The site on this target, a domain-sized stretch of Werner syndrome ATP-dependent helicase-like isoform X2 from Orbicella faveolata, poses a problem of mixed chemistry. Its helices set leucine, tyrosine and methionine among polar and charged side chains, so a binder has to cover greasy surface without stranding groups that would rather be in water. The binder here is a nanobody (VHH).

Target sequence: MPAATQHKPVIDKKELELQGSLYSTLMRLRTELSHSLDCPPYMIATNKILLDIAKHRPTTTGSLLKVDGVSERQCERFGEQLVNCVATFCKENELDADMFKDQTDSGNATDTKVIFSVL

Starting nanobody: QVQLVESGGGLAKPGGSLRLSCVATGTIYGLEYAGWYRQAPGKDRELVAEINDDGSTNYADSVKGRFTISRDDAKNAVYLQMSDLKSEDTAVYYCNILAIVDIDDDLELGLYWGQGTRVTVSS

All structures and outcomes here are computed predictions, and none has been checked by experiment. Numbering runs sequentially along each chain and follows no antibody scheme.

At the start, the nanobody's CDR3 supplies most of the nonpolar contact. Its Leu98 lies against target Tyr23 and Leu51, Ile100 against target Leu16 and Glu17, and Leu109 against target Gln19 and Leu51. In CDR1, Tyr33 covers target Tyr23 and Met27. Hydrogen bonds run from binder Asn52 to target Ser24, and from binder Tyr37 and Asn96 to target Asn47. This design is the first running best, and a script chooses the substitutions that make each variant from the running best of the moment.

With arginine in place of Ser56 and proline in place of Leu109, the nanobody is predicted to bind much more loosely. Ser56, in CDR2, has no stable contact with the target, whereas Leu109 adds to its packing a backbone hydrogen bond with target Lys55. The variant cannot be placed on the target with confidence. Proline restricts the backbone and lacks an amide hydrogen, so it may distort this part of CDR3, but its effect cannot be separated from the arginine's. Neither is kept.

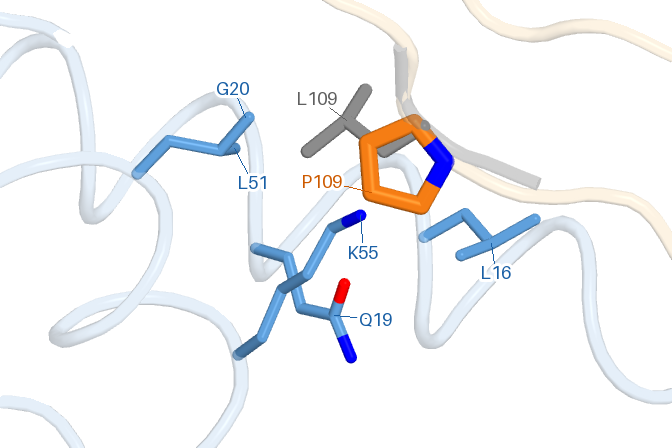
Proline in place of binder Leu109, laid onto the earlier pose near target Gln19, Leu51 and Lys55, with the old side chain gray, the new one orange and target residues blue. Here and below, any dashes link polar atoms that lie close in one sampled model; some don't hold up in repeat predictions, and the text doesn't count them.

For tyrosine in place of binder Leu109, the computed verdict is a greatly impaired binder. The tyrosine keeps the backbone bond to target Lys55, lies against Leu16, Gln19 and Gly20, and hydrogen bonds to the Leu16 backbone, but it gives up target Leu51. Elsewhere, binder Leu111 gains contact with target Lys48, while binder Asn52 loses its bond to target Ser24 and binder Ile100 leaves target Leu16. The ring seems to fit only at a cost to the rest of the interface, and leucine stays.

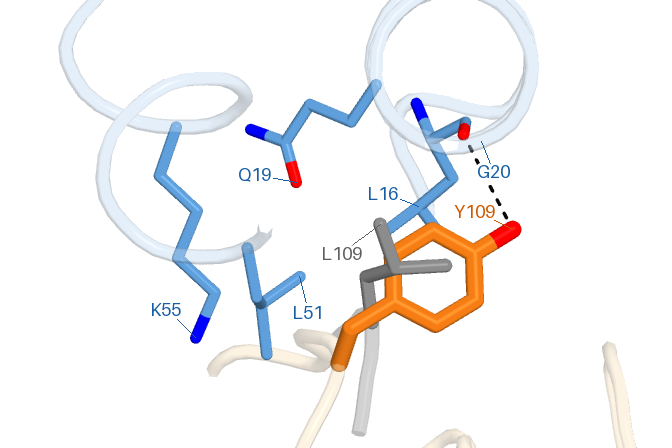
Tyrosine in place of binder Leu109, with target Leu16, Gln19, Gly20, Leu51 and Lys55.

Predicted binding with isoleucine in place of binder Asn52 is weaker. This CDR2 position still touches target Ser24, but the hydrogen bond is gone. Covering a hydroxyl with a side chain that cannot bond to it is the likely penalty, and the substitution is dropped.

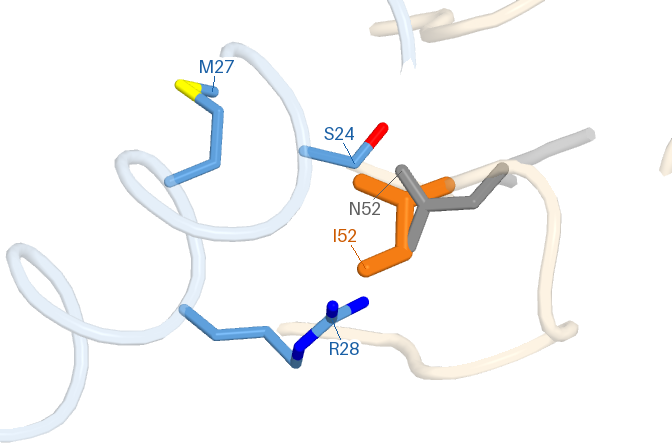
Isoleucine in place of binder Asn52, with target Ser24, Met27 and Arg28.

Tryptophan in place of Leu109 gives a nanobody expected to hold the target more loosely. The indole makes the same contacts as the tyrosine and also retains target Leu51. Binder Leu111 again reaches target Lys48, and the bond from binder Asn52 to target Ser24 is again lost. Keeping Leu51, along with the contact between binder Ile100 and target Leu16, may explain why the setback is smaller than with tyrosine. The running best is unchanged.

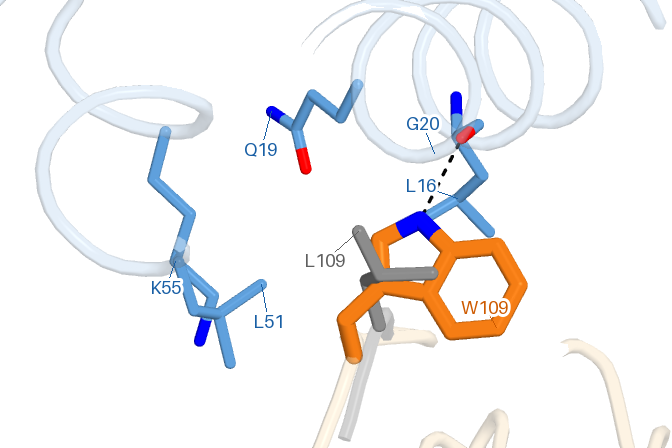
Tryptophan in place of binder Leu109, with target Leu16, Gln19, Gly20, Leu51 and Lys55.

The variant with arginine in place of Asn96 is modelled as a severely impaired binder. The CDR3 asparagine shares target Asn47 with framework Tyr37, and with arginine there no reliable binding mode emerges. A short, neutral amide pairs naturally with another amide, and a long, charged side chain probably cannot fit the same arrangement. Asn96 stays.

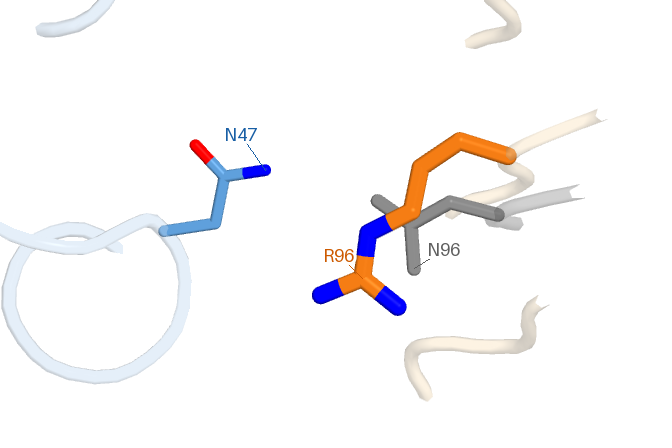
Arginine in place of binder Asn96, with target Asn47.

With histidine in place of Asn58, methionine in place of Asp106 and aspartate in place of Leu107, the nanobody's predicted binding is far weaker. Beforehand, Asn58 in CDR2 only grazes target Thr31, and in CDR3 Asp106 has no lasting contact while Leu107 rests on target Lys13. The variant's position on the target is uncertain. Aspartate could in principle pair with that lysine, but would not replace leucine's nonpolar contact. The blame cannot be assigned to one substitution, and all are discarded.

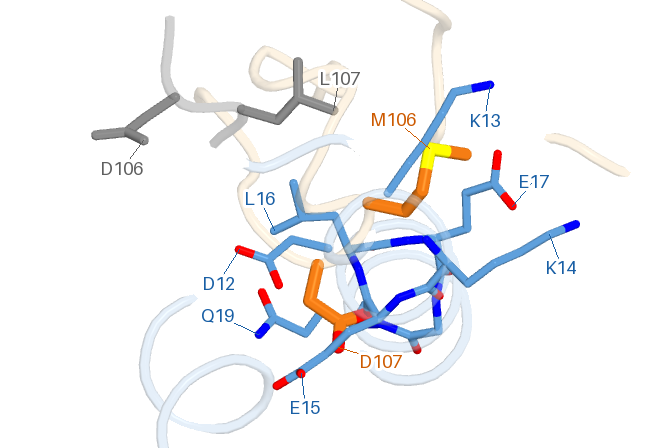
Aspartate in place of binder Leu107 and methionine in place of Asp106, laid onto the earlier pose beside target Asp12 through Gln19.

Given tyrosine in place of Ile100, the nanobody is predicted to bind far more loosely. The CDR3 isoleucine sits against target Leu16 and Glu17, and the variant yields no trustworthy complex. A compact aliphatic group presumably suits this helix surface better than a long ring with a polar tip. Ile100 is retained.

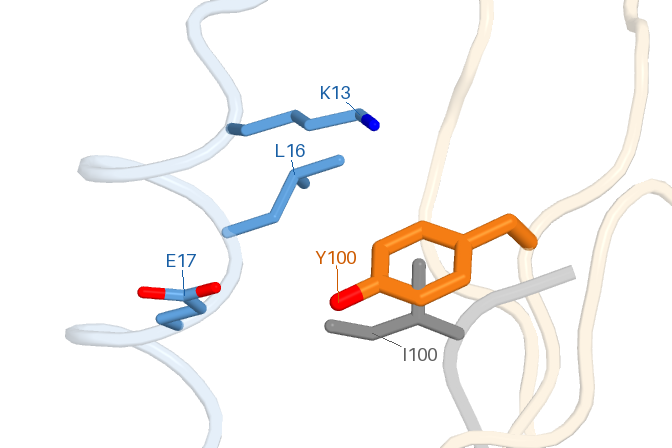
Tyrosine in place of binder Ile100, with target Lys13, Leu16 and Glu17.

For aspartate in place of Asn52, valine in place of Leu98 and arginine in place of Asp106, the computed verdict is an improved binder. Binder Asp52 trades the hydrogen bond to target Ser24 for a salt bridge with target Arg28, so unlike isoleucine it still has a polar partner. The shorter Val98 keeps target Tyr23 but releases Leu51, which binder Leu111 now picks up. Binder Arg106 only brushes target Lys8. The salt bridge is a plausible source of the gain, although no variant isolates it. All three substitutions pass into the new running best.

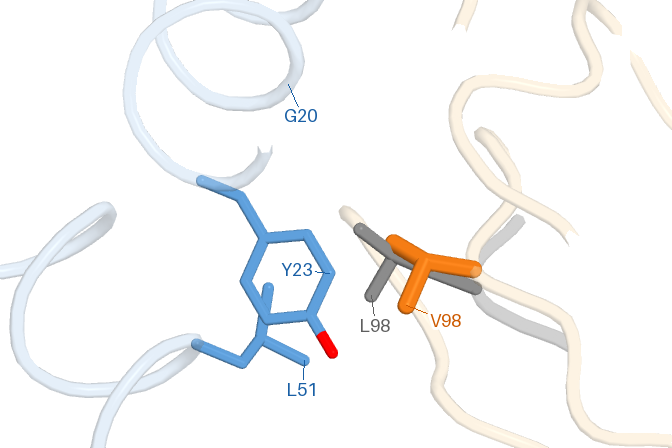
Valine in place of binder Leu98, with target Gly20, Tyr23 and Leu51.

Modelled binding with glutamine in place of Glu32 and histidine in place of Tyr33, both in the nanobody's CDR1, is stronger. Glu32 only skims target Glu17, Gly20 and Ser24, whereas Gln32 settles against Glu17 and Gly20. His33 covers target Tyr23 and Met27 as the tyrosine does, and the nanobody shifts on the target. Removing a negative charge beside target Glu17 may allow a closer approach, and the smaller ring may help too. The pair is carried forward together.

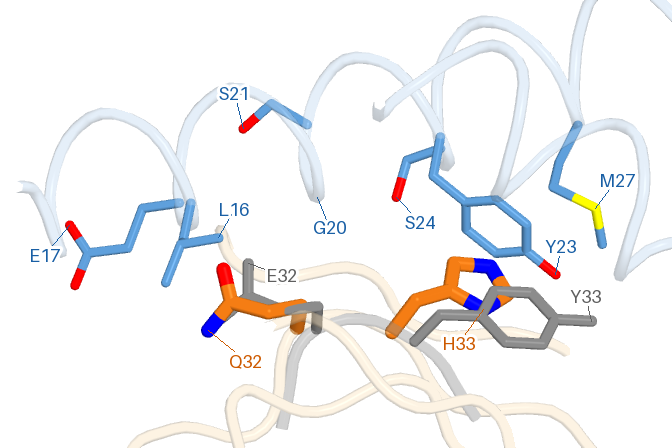
Histidine in place of binder Tyr33 and glutamine in place of Glu32, with target Glu17, Gly20, Tyr23, Ser24 and Met27.

With phenylalanine in place of Val98 and serine in place of Ile100, the nanobody is expected to bind much more loosely. In the running best, Val98 meets target Tyr23, and Ile100 now lies against target Lys13 and Leu16. The variant finds no dependable placement. Phenylalanine may crowd a spot that accepts leucine or valine, and serine removes nonpolar surface, so either or both could be responsible. Neither is kept.

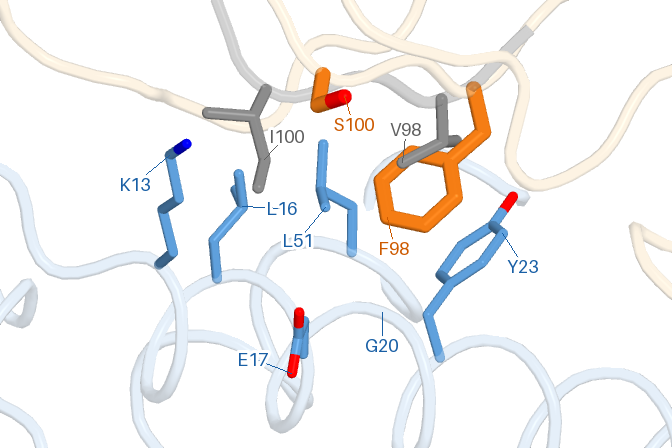
Phenylalanine in place of binder Val98 and serine in place of Ile100, with target Lys13, Leu16, Tyr23 and Leu51.

The variant with aspartate in place of Tyr29 is predicted to be a roughly equivalent binder. The CDR1 tyrosine has a backbone hydrogen bond to target Lys13, while the aspartate lies against that lysine and forms a salt bridge with it. The ion pair may only just repay the cost of taking its charges partly out of water. Tyr29 remains.

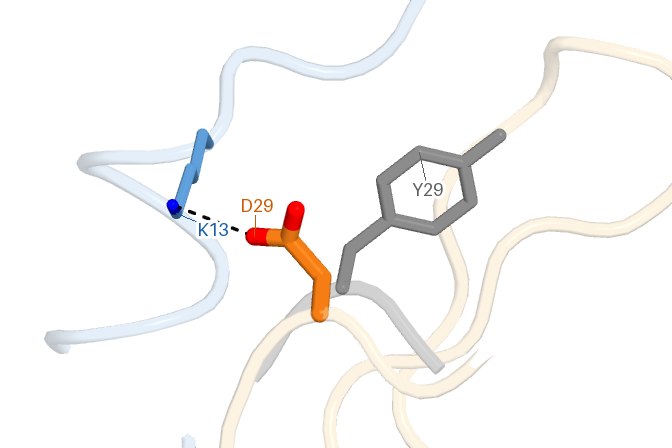
Aspartate in place of binder Tyr29, with target Lys13.

Computed binding with arginine in place of binder Asp54 is stronger. Neither side chain at this CDR2 position makes a persistent contact with the target, although the nanobody's pose moves again. The contacts do not explain the gain. Arg54 joins the running best.

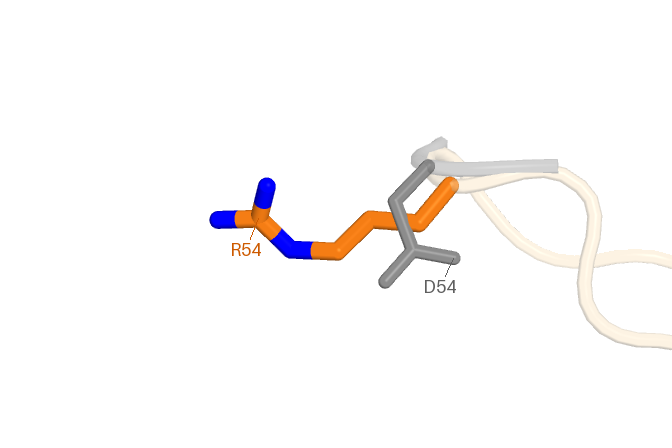
Arginine in place of binder Asp54, with no target residue near enough to be drawn.

Leucine in place of Arg106 together with lysine in place of Leu109 gives a nanobody predicted to bind far more loosely. Arg106 has only a glancing contact with target Lys8, while Leu109 still engages target Gln19, Leu51 and Lys55. No convincing complex is found for the variant. A lysine here would bring positive charge near target Lys55 and offer Leu51 a poorer partner. That fits the other losses at binder position 109, though the change at 106 may contribute. Both are dropped.

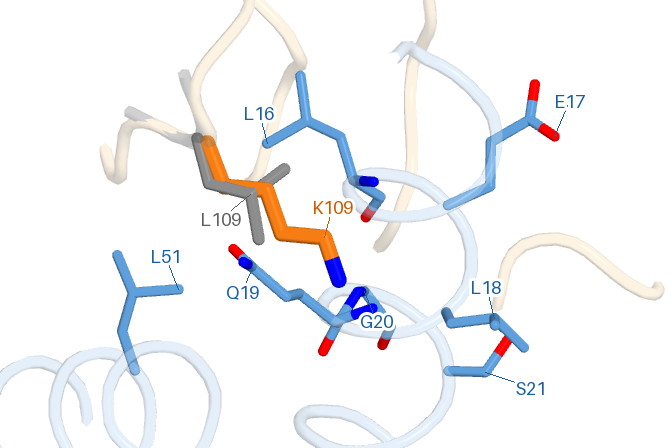
Lysine in place of binder Leu109, laid onto the earlier pose beside target Leu16 through Ser21 and Leu51.

For serine in place of Asp53 and arginine in place of Gly110, the modelled verdict is a binder about equal to the running best. In CDR2, the hydrogen bond from Asp53 to target Ser21 dwindles to a faint touch. In CDR3, position 110 hardly reaches target Leu51 as either glycine or arginine. Unless the two changes offset each other, the hydrogen bond seems to be worth little. Neither is adopted.

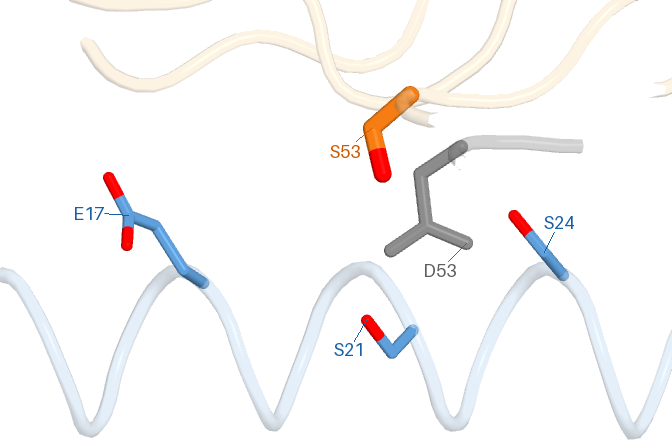
Serine in place of binder Asp53, with target Glu17, Ser21 and Ser24.

Predicted binding with leucine in place of binder Asp53 is about the same. The leucine gives up the bond to target Ser21 and leans on target Glu17, while binder Leu109 gains contact with target Leu16. Position 53 appears to tolerate quite different chemistries, and the aspartate stays.

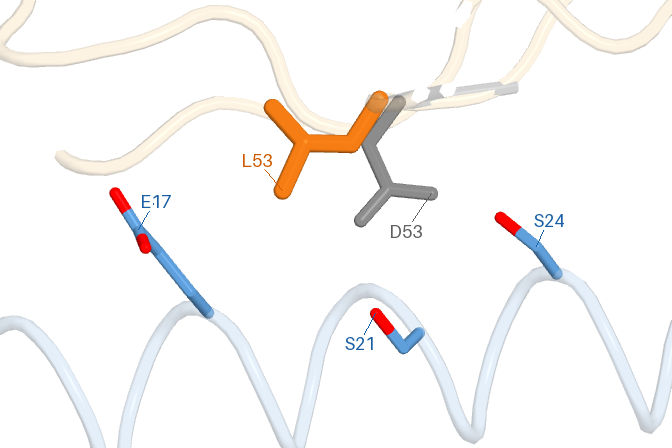
Leucine in place of binder Asp53, with target Glu17, Ser21 and Ser24.

The best design overall is the one that gains Arg54, and it also carries Gln32, His33, Asp52, Val98 and Arg106. It is predicted to bind far better than the starting nanobody. Its interface is modelled with confidence, and includes a hydrogen bond from binder His33 to target Ser24.

Final nanobody: QVQLVESGGGLAKPGGSLRLSCVATGTIYGLQHAGWYRQAPGKDRELVAEIDDRGSTNYADSVKGRFTISRDDAKNAVYLQMSDLKSEDTAVYYCNIVAIVDIDDRLELGLYWGQGTRVTVSS

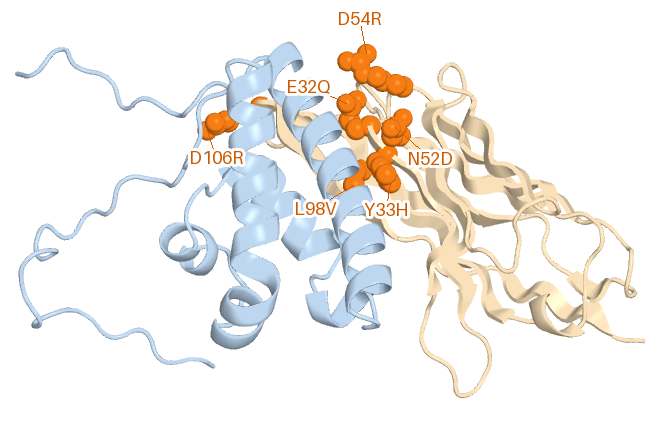
The whole final complex, with the target pale blue, the binder pale orange and the side chains that differ from the start as orange spheres.

Against this target, the predictions favor a CDR3 that lays modest aliphatic side chains across the helices: Val98 on target Tyr23, Ile100 on target Lys13 and Leu16, Leu109 on target Gln19 and Leu51 with its backbone bonded to Lys55, and Leu111 on target Asn47 and Leu51. Around these they favor matched polar groups, with binder Asn96 and Tyr37 bonding to target Asn47 and binder Asp52 facing target Arg28. In CDR1 they favor neutral Gln32 beside target Glu17 and His33 over target Tyr23, Ser24 and Met27. The gains involving binder positions 32, 33, 52 and 98 come from grouped substitutions, so their individual worth is uncertain. Binder Arg54 is favored without an evident contact, and positions 29 and 53 allow some variation.

The predictions argue against large rings at binder positions 100 and 109, arginine at 96 and a nonpolar side chain such as isoleucine at 52. Grouped substitutions also cast suspicion on proline or lysine at 109, phenylalanine at 98, serine at 100 and aspartate at 107. Extra contacts at one position are not enough for a predicted gain, particularly when they cost interactions elsewhere in the interface.